Nanobody substitutions against a Roadblock/LAMTOR2 domain protein

The target is a Roadblock/LAMTOR2 domain-containing protein from Bdelloidea.

Target sequence: MTLPQLFAHIDGIEAVLVLDKDGTPILKLPTAEIVDQLDLQTIIPSAQTLQDQSQRTNLKKLKTIVTYWSARQIITYNVPPLVFIIAADTTVNTGALLNLYTDFQTIATENFTNKS

Starting nanobody, numbered sequentially along the chain: QVQLQESGGGLVQAGGSLRLSCAASGRTSRIYVMGWFRQAPGKEREFVAAIRLRGGSTKYVDSVKGRFTISRDNSKNTVYLEMNSLKPEDTAVYYCGAAKFETDYSYLEEWYVYWGQGTQVTVSS

Computed backbone of the complex, before any changes:
Amino acid sequence: MTLPQLFAHIDGIEAVLVLDKDGTPILKLPTAEIVDQLDLQTIIPSAQTLQDQSQRTNLKKLKTIVTYWSARQIITYNVPPLVFIIAADTTVNTGALLNLYTDFQTIATENFTNKS
Amino acid sequence: QVQLQESGGGLVQAGGSLRLSCAASGRTSRIYVMGWFRQAPGKEREFVAAIRLRGGSTKYVDSVKGRFTISRDNSKNTVYLEMNSLKPEDTAVYYCGAAKFETDYSYLEEWYVYWGQGTQVTVSS
């Protein structure tokens, strides 16, 4: 499944943001305007703090962070060297969204090997 | 719930011009992007041009920039591809596609959920 196909297969996906290892946005779906209006930059520093604190635990790797907001849910997927962020309407099944982690691993592997 | 019908294909000599039309019918109020793709025999379908129906912004593959123009008539839900300075390598079946989302990535085929049947364009040397 490709990133555009997520929007067709899951009603209620509002946006996808992909960050590189430095936290720089490298992909904004469906448009940069839509992603920027969601103001996801307020979420990113909190996720980075949690990622940093997780290194002090015996829990191994931090995979995902879920936050629920009044209008939407936001899921951050740590898929080195990339970070994926999904914004979705609150009615979308969170478990179904969490299952996208393996799809994001595939996408990261293909793009990490510089396939077009 | 959306049907796309291409027209305007045909046989033309190199250097010639053609204008393709794509008429959309049905529930067109949910269509935000329309585009043209083409497929030569034995090759994968490739992006040619796209237009956002709101605002009218366009994208083109590099090989057609300056020769092809995509435009729209939203009152009739019709998109046009004006093809000038045609070359034999432009020979292909041209498909019209429609997408239900505005996107910065209209060159990606995966955004298009409705497709026409295609119209043949043949450019002879």

Every structure and outcome here comes from computational prediction, with nothing measured at the bench.

1. The first mutant carries T103H, D104F and Y105E in the binder's CDR3. T103 hydrogen-bonds to the backbone of target P30. D104 pairs backbone to backbone with that proline, rests on target T31 and bonds to the backbone of A32. Y105 lies against target L27 and L29 and bonds to the backbone of K28. Predicted affinity falls sharply, and the binder can no longer be placed reliably. Putting rings at polar contacts and a charge against leucines probably suits neither surface, though the effects cannot be separated. The starting design stays.

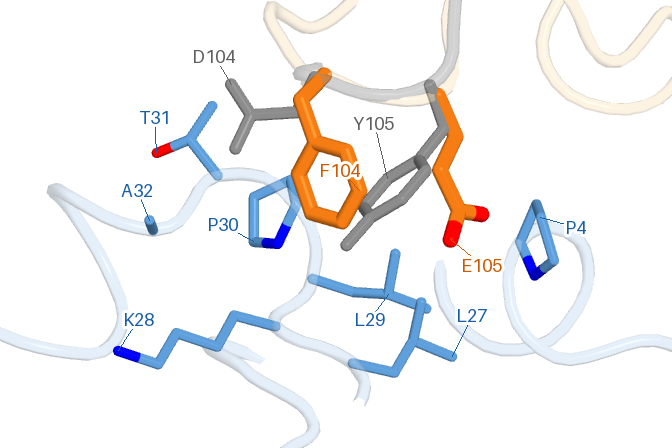
Y105E and D104F overlaid on the starting pose near target L27 to A32, with old side chains gray, new ones orange and target residues blue. Here and below, any dashes link polar atoms that lie close in one sampled model; only those that persist from model to model count as bonds in the text.

2. Y32S in CDR1 is combined with L108N and V113T in CDR3. None of the old residues touches the target consistently. Predicted affinity rises. N108 now sits against target S116 and hydrogen-bonds to its backbone, and binder E110 gains a hydrogen bond to target T2, while S32 and T113 make no lasting contact. The asparagine amide can bond where leucine cannot, which may contribute, but it is not tested alone. All three substitutions are carried forward.

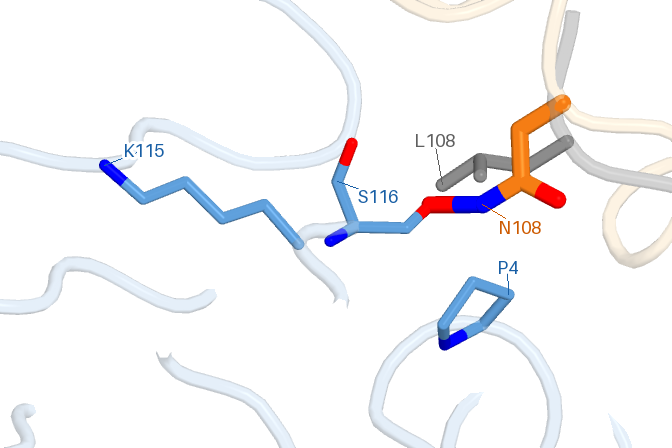
L108N with target P4, K115 and S116.

3. T103I, Y105V and W111Y all lie in CDR3. T103 touches target P30 and bonds to its backbone, Y105 covers target L27, L29 and S116, and W111 nestles among target P4, F7, L29 and P30. Against the best design so far, predicted affinity falls steeply. No dependable binding mode emerges, and the mutant is dropped. Plausibly the smaller side chains at 105 and 111 cover less hydrophobic surface, while isoleucine lacks threonine's hydroxyl.

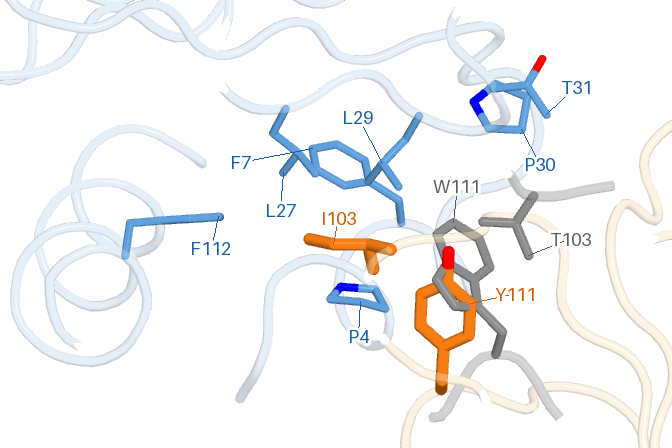
W111Y and T103I with target P4, F7, L27, L29, P30 and T31.

4. T103L alone replaces the CDR3 threonine that rests on target P30 and hydrogen-bonds to its backbone. The result is a large fall in predicted affinity, with the binder's position left uncertain. The likely reason is that leucine cannot make a side-chain hydrogen bond and needs more room beside the target backbone. T103 is retained.

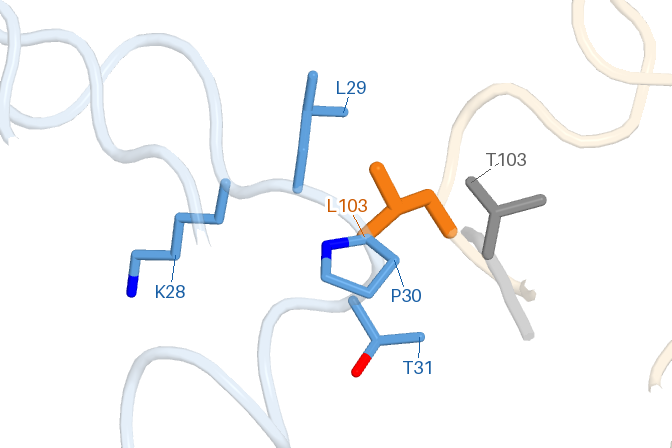
T103L overlaid on the earlier pose beside target K28 to T31.

5. This mutant makes F101M, S106P and E110D in CDR3. F101 leans on target F7, S106 has no regular contact, and E110 hydrogen-bonds to target T2 while touching T2 and P4. Predicted affinity rises. M101 reaches both target F7 and P30, D110 keeps the T2 bond and lies against target P4 and Q5, and P106 still has no regular partner. Binder K100 gains a salt bridge to target D11, while T103 loses its packing against P30. Flexible methionine and shorter aspartate may fit more closely, and proline may stiffen the loop, but their shares are unknown. All three enter the best design so far.

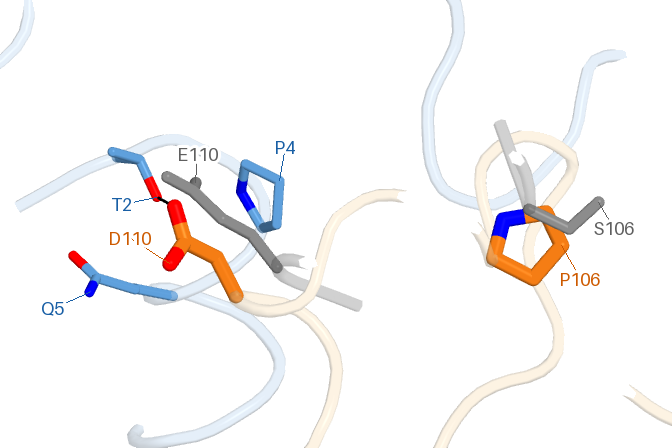
E110D and S106P with target T2, P4 and Q5.

6. T103A, D104T and D110S come next, all in CDR3. T103 bonds to the backbone of target P30, D104 engages target P30, T31 and A32, and D110 meets target T2, P4 and Q5. Predicted affinity falls a long way, and the complex is too uncertain for contacts to be read. Disturbing hydrogen bonds on two parts of the target at once may be the cause. None of these substitutions is kept.

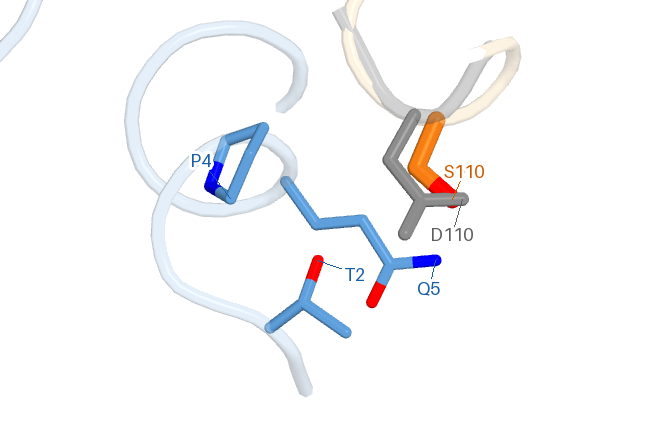
D110S overlaid on the earlier pose near target T2, P4 and Q5.

7. CDR3 receives K100I, D104T and W111V. K100 touches target A8, bonds to its backbone and forms the salt bridge with D11. D104 holds target P30 to A32, and W111 covers target P4, F7, L29 and P30. There is a steep fall in predicted affinity, with no credible docking. Isoleucine cannot pair with an acid and valine has far less surface than tryptophan, so several losses probably add up. The best design so far is unchanged.

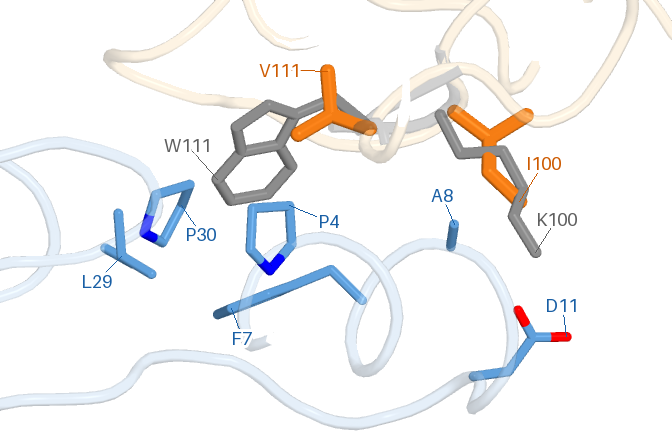
W111V and K100I on the earlier pose, with target P4, F7, A8, D11, L29 and P30.

8. R52L in CDR2 accompanies Y105P and D110S in CDR3. R52 only grazes target T31, Y105 rests on target L27 and L29, and D110 bonds to target T2 beside P4 and Q5. Predicted affinity falls heavily, and the binder finds no trustworthy placement. Proline removes both an aromatic ring and a backbone NH next to a target strand, which could be costly, although the other substitutions may matter too. The mutant is set aside.

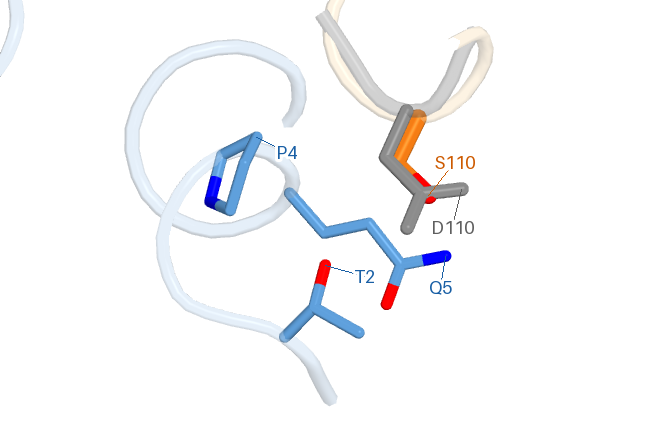
D110S placed on the earlier pose beside target T2, P4 and Q5.

9. R30N in CDR1 joins E102L and D110L in CDR3. Binder R30 forms a salt bridge with target D11, E102 brushes target P30 and T31, and D110 contacts target T2, P4 and Q5. A large fall in predicted affinity follows, leaving the interface unresolved. Leucine at 110 cannot reproduce a carboxylate's hydrogen bond and asparagine at 30 cannot form a salt bridge, so either may contribute. Nothing is carried forward.

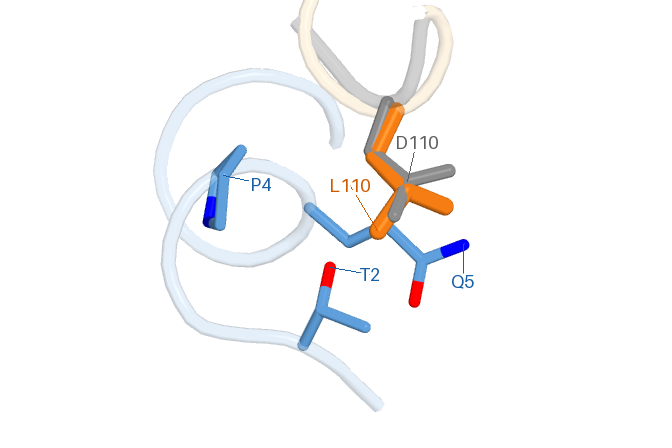
D110L on the earlier pose, with target T2, P4 and Q5.

10. The substitutions are R52Q in CDR2 and K100I and N108H in CDR3. R52 and N108 make only glancing contact, with target T31 and P4 respectively, whereas K100 engages target A8 and D11. Predicted affinity falls sharply, no reliable complex forms in the model, and the mutant is dropped. Both mutants containing K100I fare badly, which suggests that the lysine's charge matters, but neither isolates it.

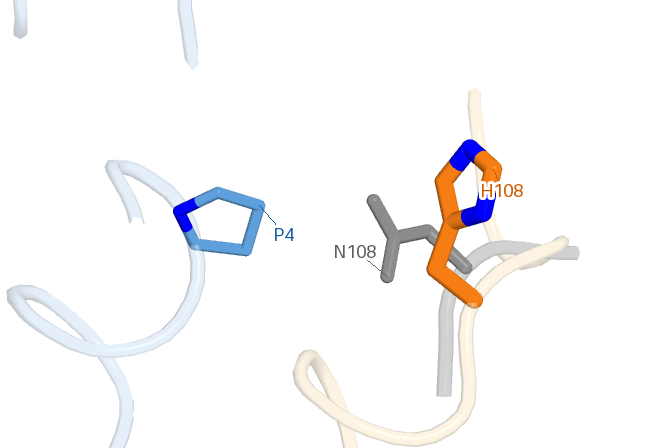
N108H overlaid on the earlier pose near target P4.

11. A99V adds two methyl groups near the start of CDR3, where alanine has no consistent contact with the target. Predicted affinity rises greatly. Valine has no consistent contact either, so direct contacts do not explain the gain. Its branched side chain may brace the loop in a shape that suits the target. A99V becomes part of the best design so far.

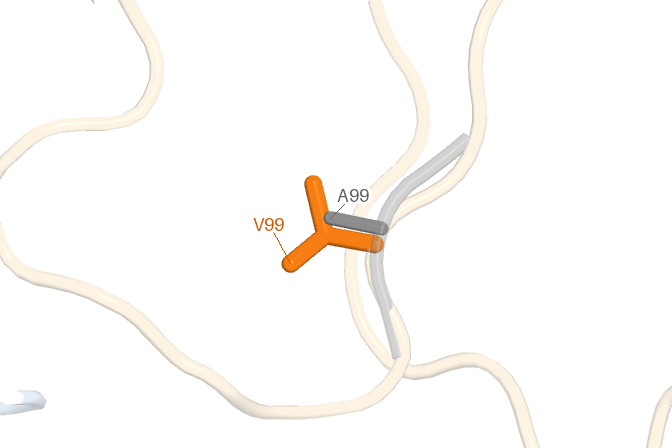
A99V, with no target residue near enough to be drawn.

12. E109A trims a CDR3 glutamate that has no steady partner on the target. Predicted affinity is essentially unchanged. Alanine has no partner either, suggesting that this side chain contributes little even though its neighbours are at the interface. E109 stays.

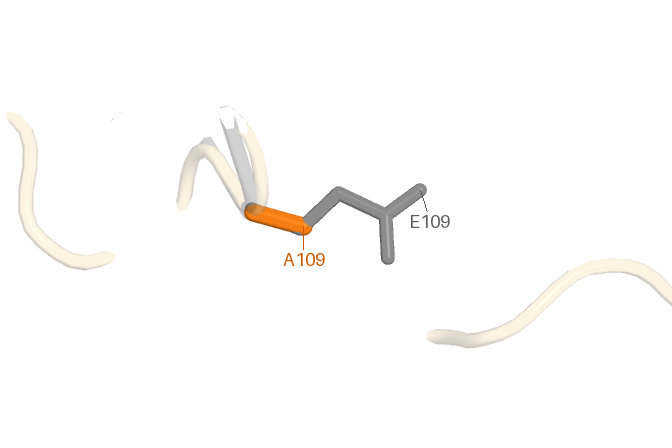
E109A, with no target residue within drawing range.

13. D104E, N108R and W111Y are made together in CDR3. D104 engages target P30 to A32, and N108 rests on target S116 and bonds to its backbone. W111 covers target P4, F7, L29 and P30 and now also bonds to the S116 backbone. Predicted affinity falls far below that of the best design so far, and the binding mode becomes uncertain. Keeping an acid at 104 and an aromatic at 111 is not enough in this combination, perhaps because length and shape matter, or because arginine crowds position 108. The mutant is discarded.

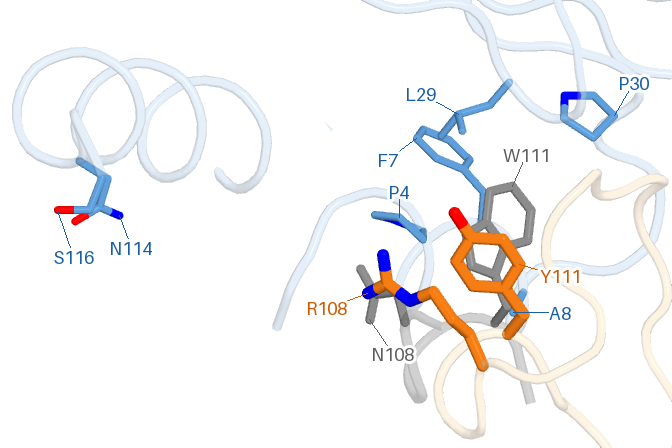
W111Y and N108R with target P4, F7, L29, P30 and S116.

14. D104K alone reverses the charge of the CDR3 residue that pairs with the backbone of target P30, touches T31 and bonds to the backbone of A32. Predicted affinity falls steeply, and the binder cannot be positioned with confidence. Target A32 begins a helix, where exposed backbone NH groups generally welcome a short acceptor such as aspartate. A long, positive lysine probably cannot serve that role. D104 is retained.

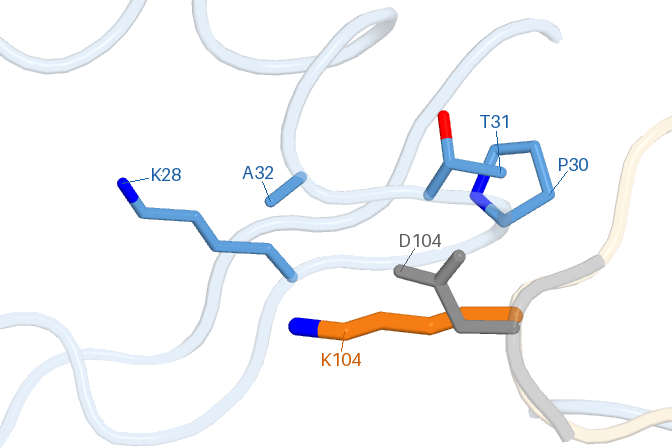
D104K on the earlier pose, with target K28, P30, T31 and A32.

15. W111H changes only the CDR3 tryptophan that spans target P4, F7, L29 and P30 and bonds to the S116 backbone. The fall in predicted affinity is large, and no dependable arrangement remains. Histidine is smaller and more polar, so it likely cannot bridge a hydrophobic patch built from both a helix and a strand. This agrees with the mutants containing tyrosine or valine here, and W111 stays.

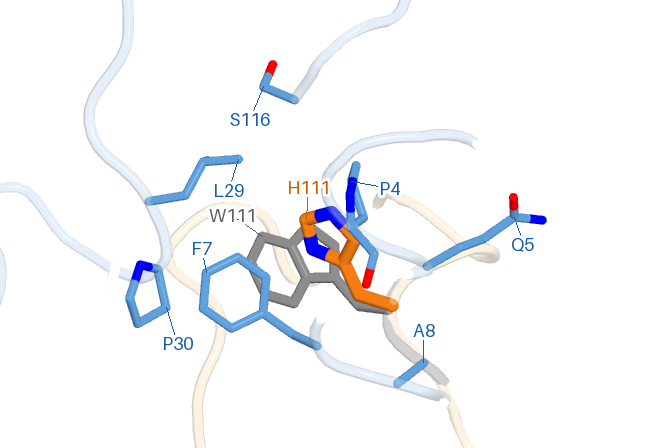
W111H overlaid on the earlier pose among target P4, F7, L29, P30 and S116.

16. Y105R replaces the CDR3 tyrosine that currently lies against target L29 and S116. Predicted affinity falls sharply. Arginine merely skims target K28, L29 and P30. Binder D104 also loses its hydrogen bonds to target P30 and A32, and K100 no longer packs against target A8. The ring therefore seems both to cover the leucine and to hold nearby parts of the loop in place. Y105 is kept.

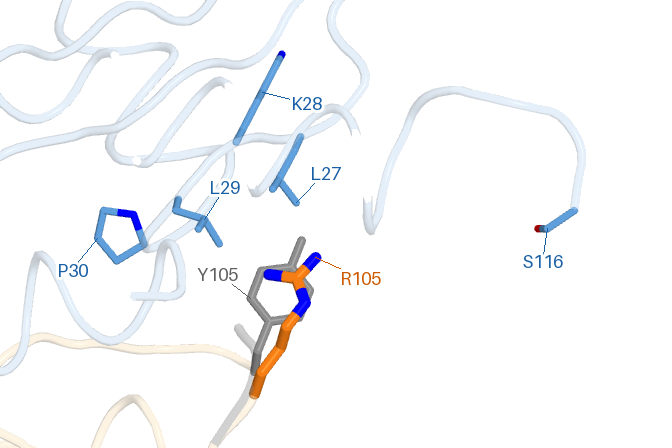
Y105R with target L27 to P30 and S116.

17. R30N in CDR1 is combined with K100R and T113K in CDR3. Binder R30 now only brushes target D11, K100 contacts target A8 and forms a salt bridge with D11, and T113 bonds to the A8 backbone. Predicted affinity falls, though less than in the other losses. N30 has no lasting contact, R100 bonds to the backbone of target F7, and K113 rests on target A8. Both R100 and K113 form salt bridges with target D11. The added charge pair may fail to repay the lost bonds to the A8 backbone, but no one substitution can be blamed. The mutant is not adopted.

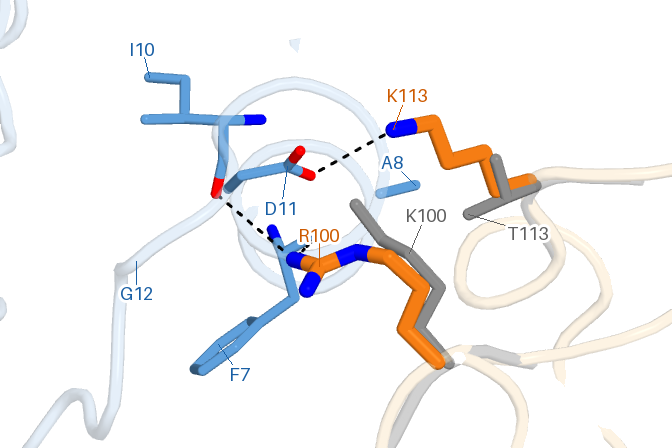
K100R and T113K with target F7, A8, I10, D11 and G12.

18. T103I, D104S and Y107G alter CDR3. T103 now lightly touches target P30 and T31, D104 keeps its bonds to target P30 and A32, and Y107 just reaches target S116. Predicted affinity falls by a wide margin, with no reliable placement of the binder. Replacing the threonine and aspartate probably disrupts the fit along the target backbone, and glycine may loosen the loop. These substitutions are left out.

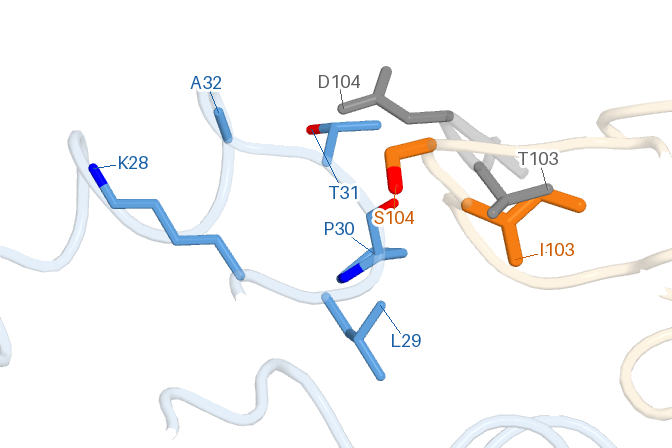
D104S and T103I on the earlier pose beside target K28 to A32.

The best design overall is mutant 11, which carries Y32S, A99V, F101M, S106P, L108N, E110D and V113T. Its predicted affinity is far above that of the starting nanobody, and its interface is modelled with confidence.

Final sequence: QVQLQESGGGLVQAGGSLRLSCAASGRTSRISVMGWFRQAPGKEREFVAAIRLRGGSTKYVDSVKGRFTISRDNSKNTVYLEMNSLKPEDTAVYYCGAVKMETDYPYNEDWYTYWGQGTQVTVSS

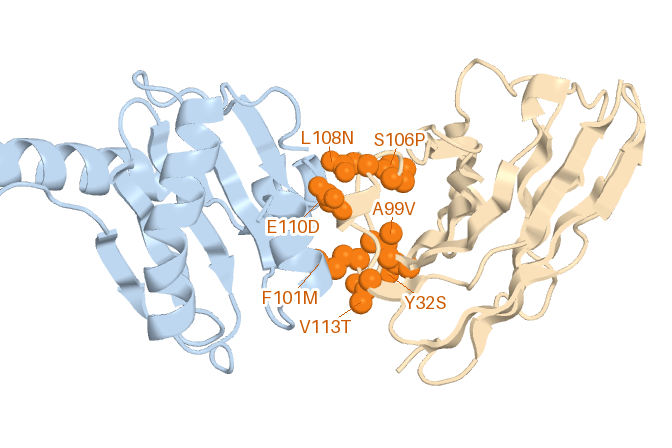
The whole final complex, with the target pale blue, the binder pale orange and side chains that differ from the start as orange spheres.

The predictions favor a binder whose CDR3 covers the hydrophobic patch of target P4, F7, L29 and P30. Tryptophan at binder position 111 spans that patch, tyrosine at 105 covers L29, and methionine at 101 reaches F7 and P30. Along target P30 to A32, they favor short polar side chains, threonine at 103 and aspartate at 104. The evidence is clearest for 103, 104, 105 and 111, where single substitutions each lower predicted affinity greatly.

Around this core, the favored design uses K100 to pair with target D11, D110 to bond to target T2, and N108 and T113 to bond to the target backbone at S116 and A8. These choices, like M101 and P106, rest on mutants with several substitutions. Valine at 99 is strongly favored over alanine on its own, possibly for loop shape, while 109 tolerates alanine. The predictions argue against smaller or more polar replacements for W111, losing the ring at 105, bulky hydrophobic residues at 103, a positive charge at 104 and, less certainly, nonpolar residues at 100 or 110.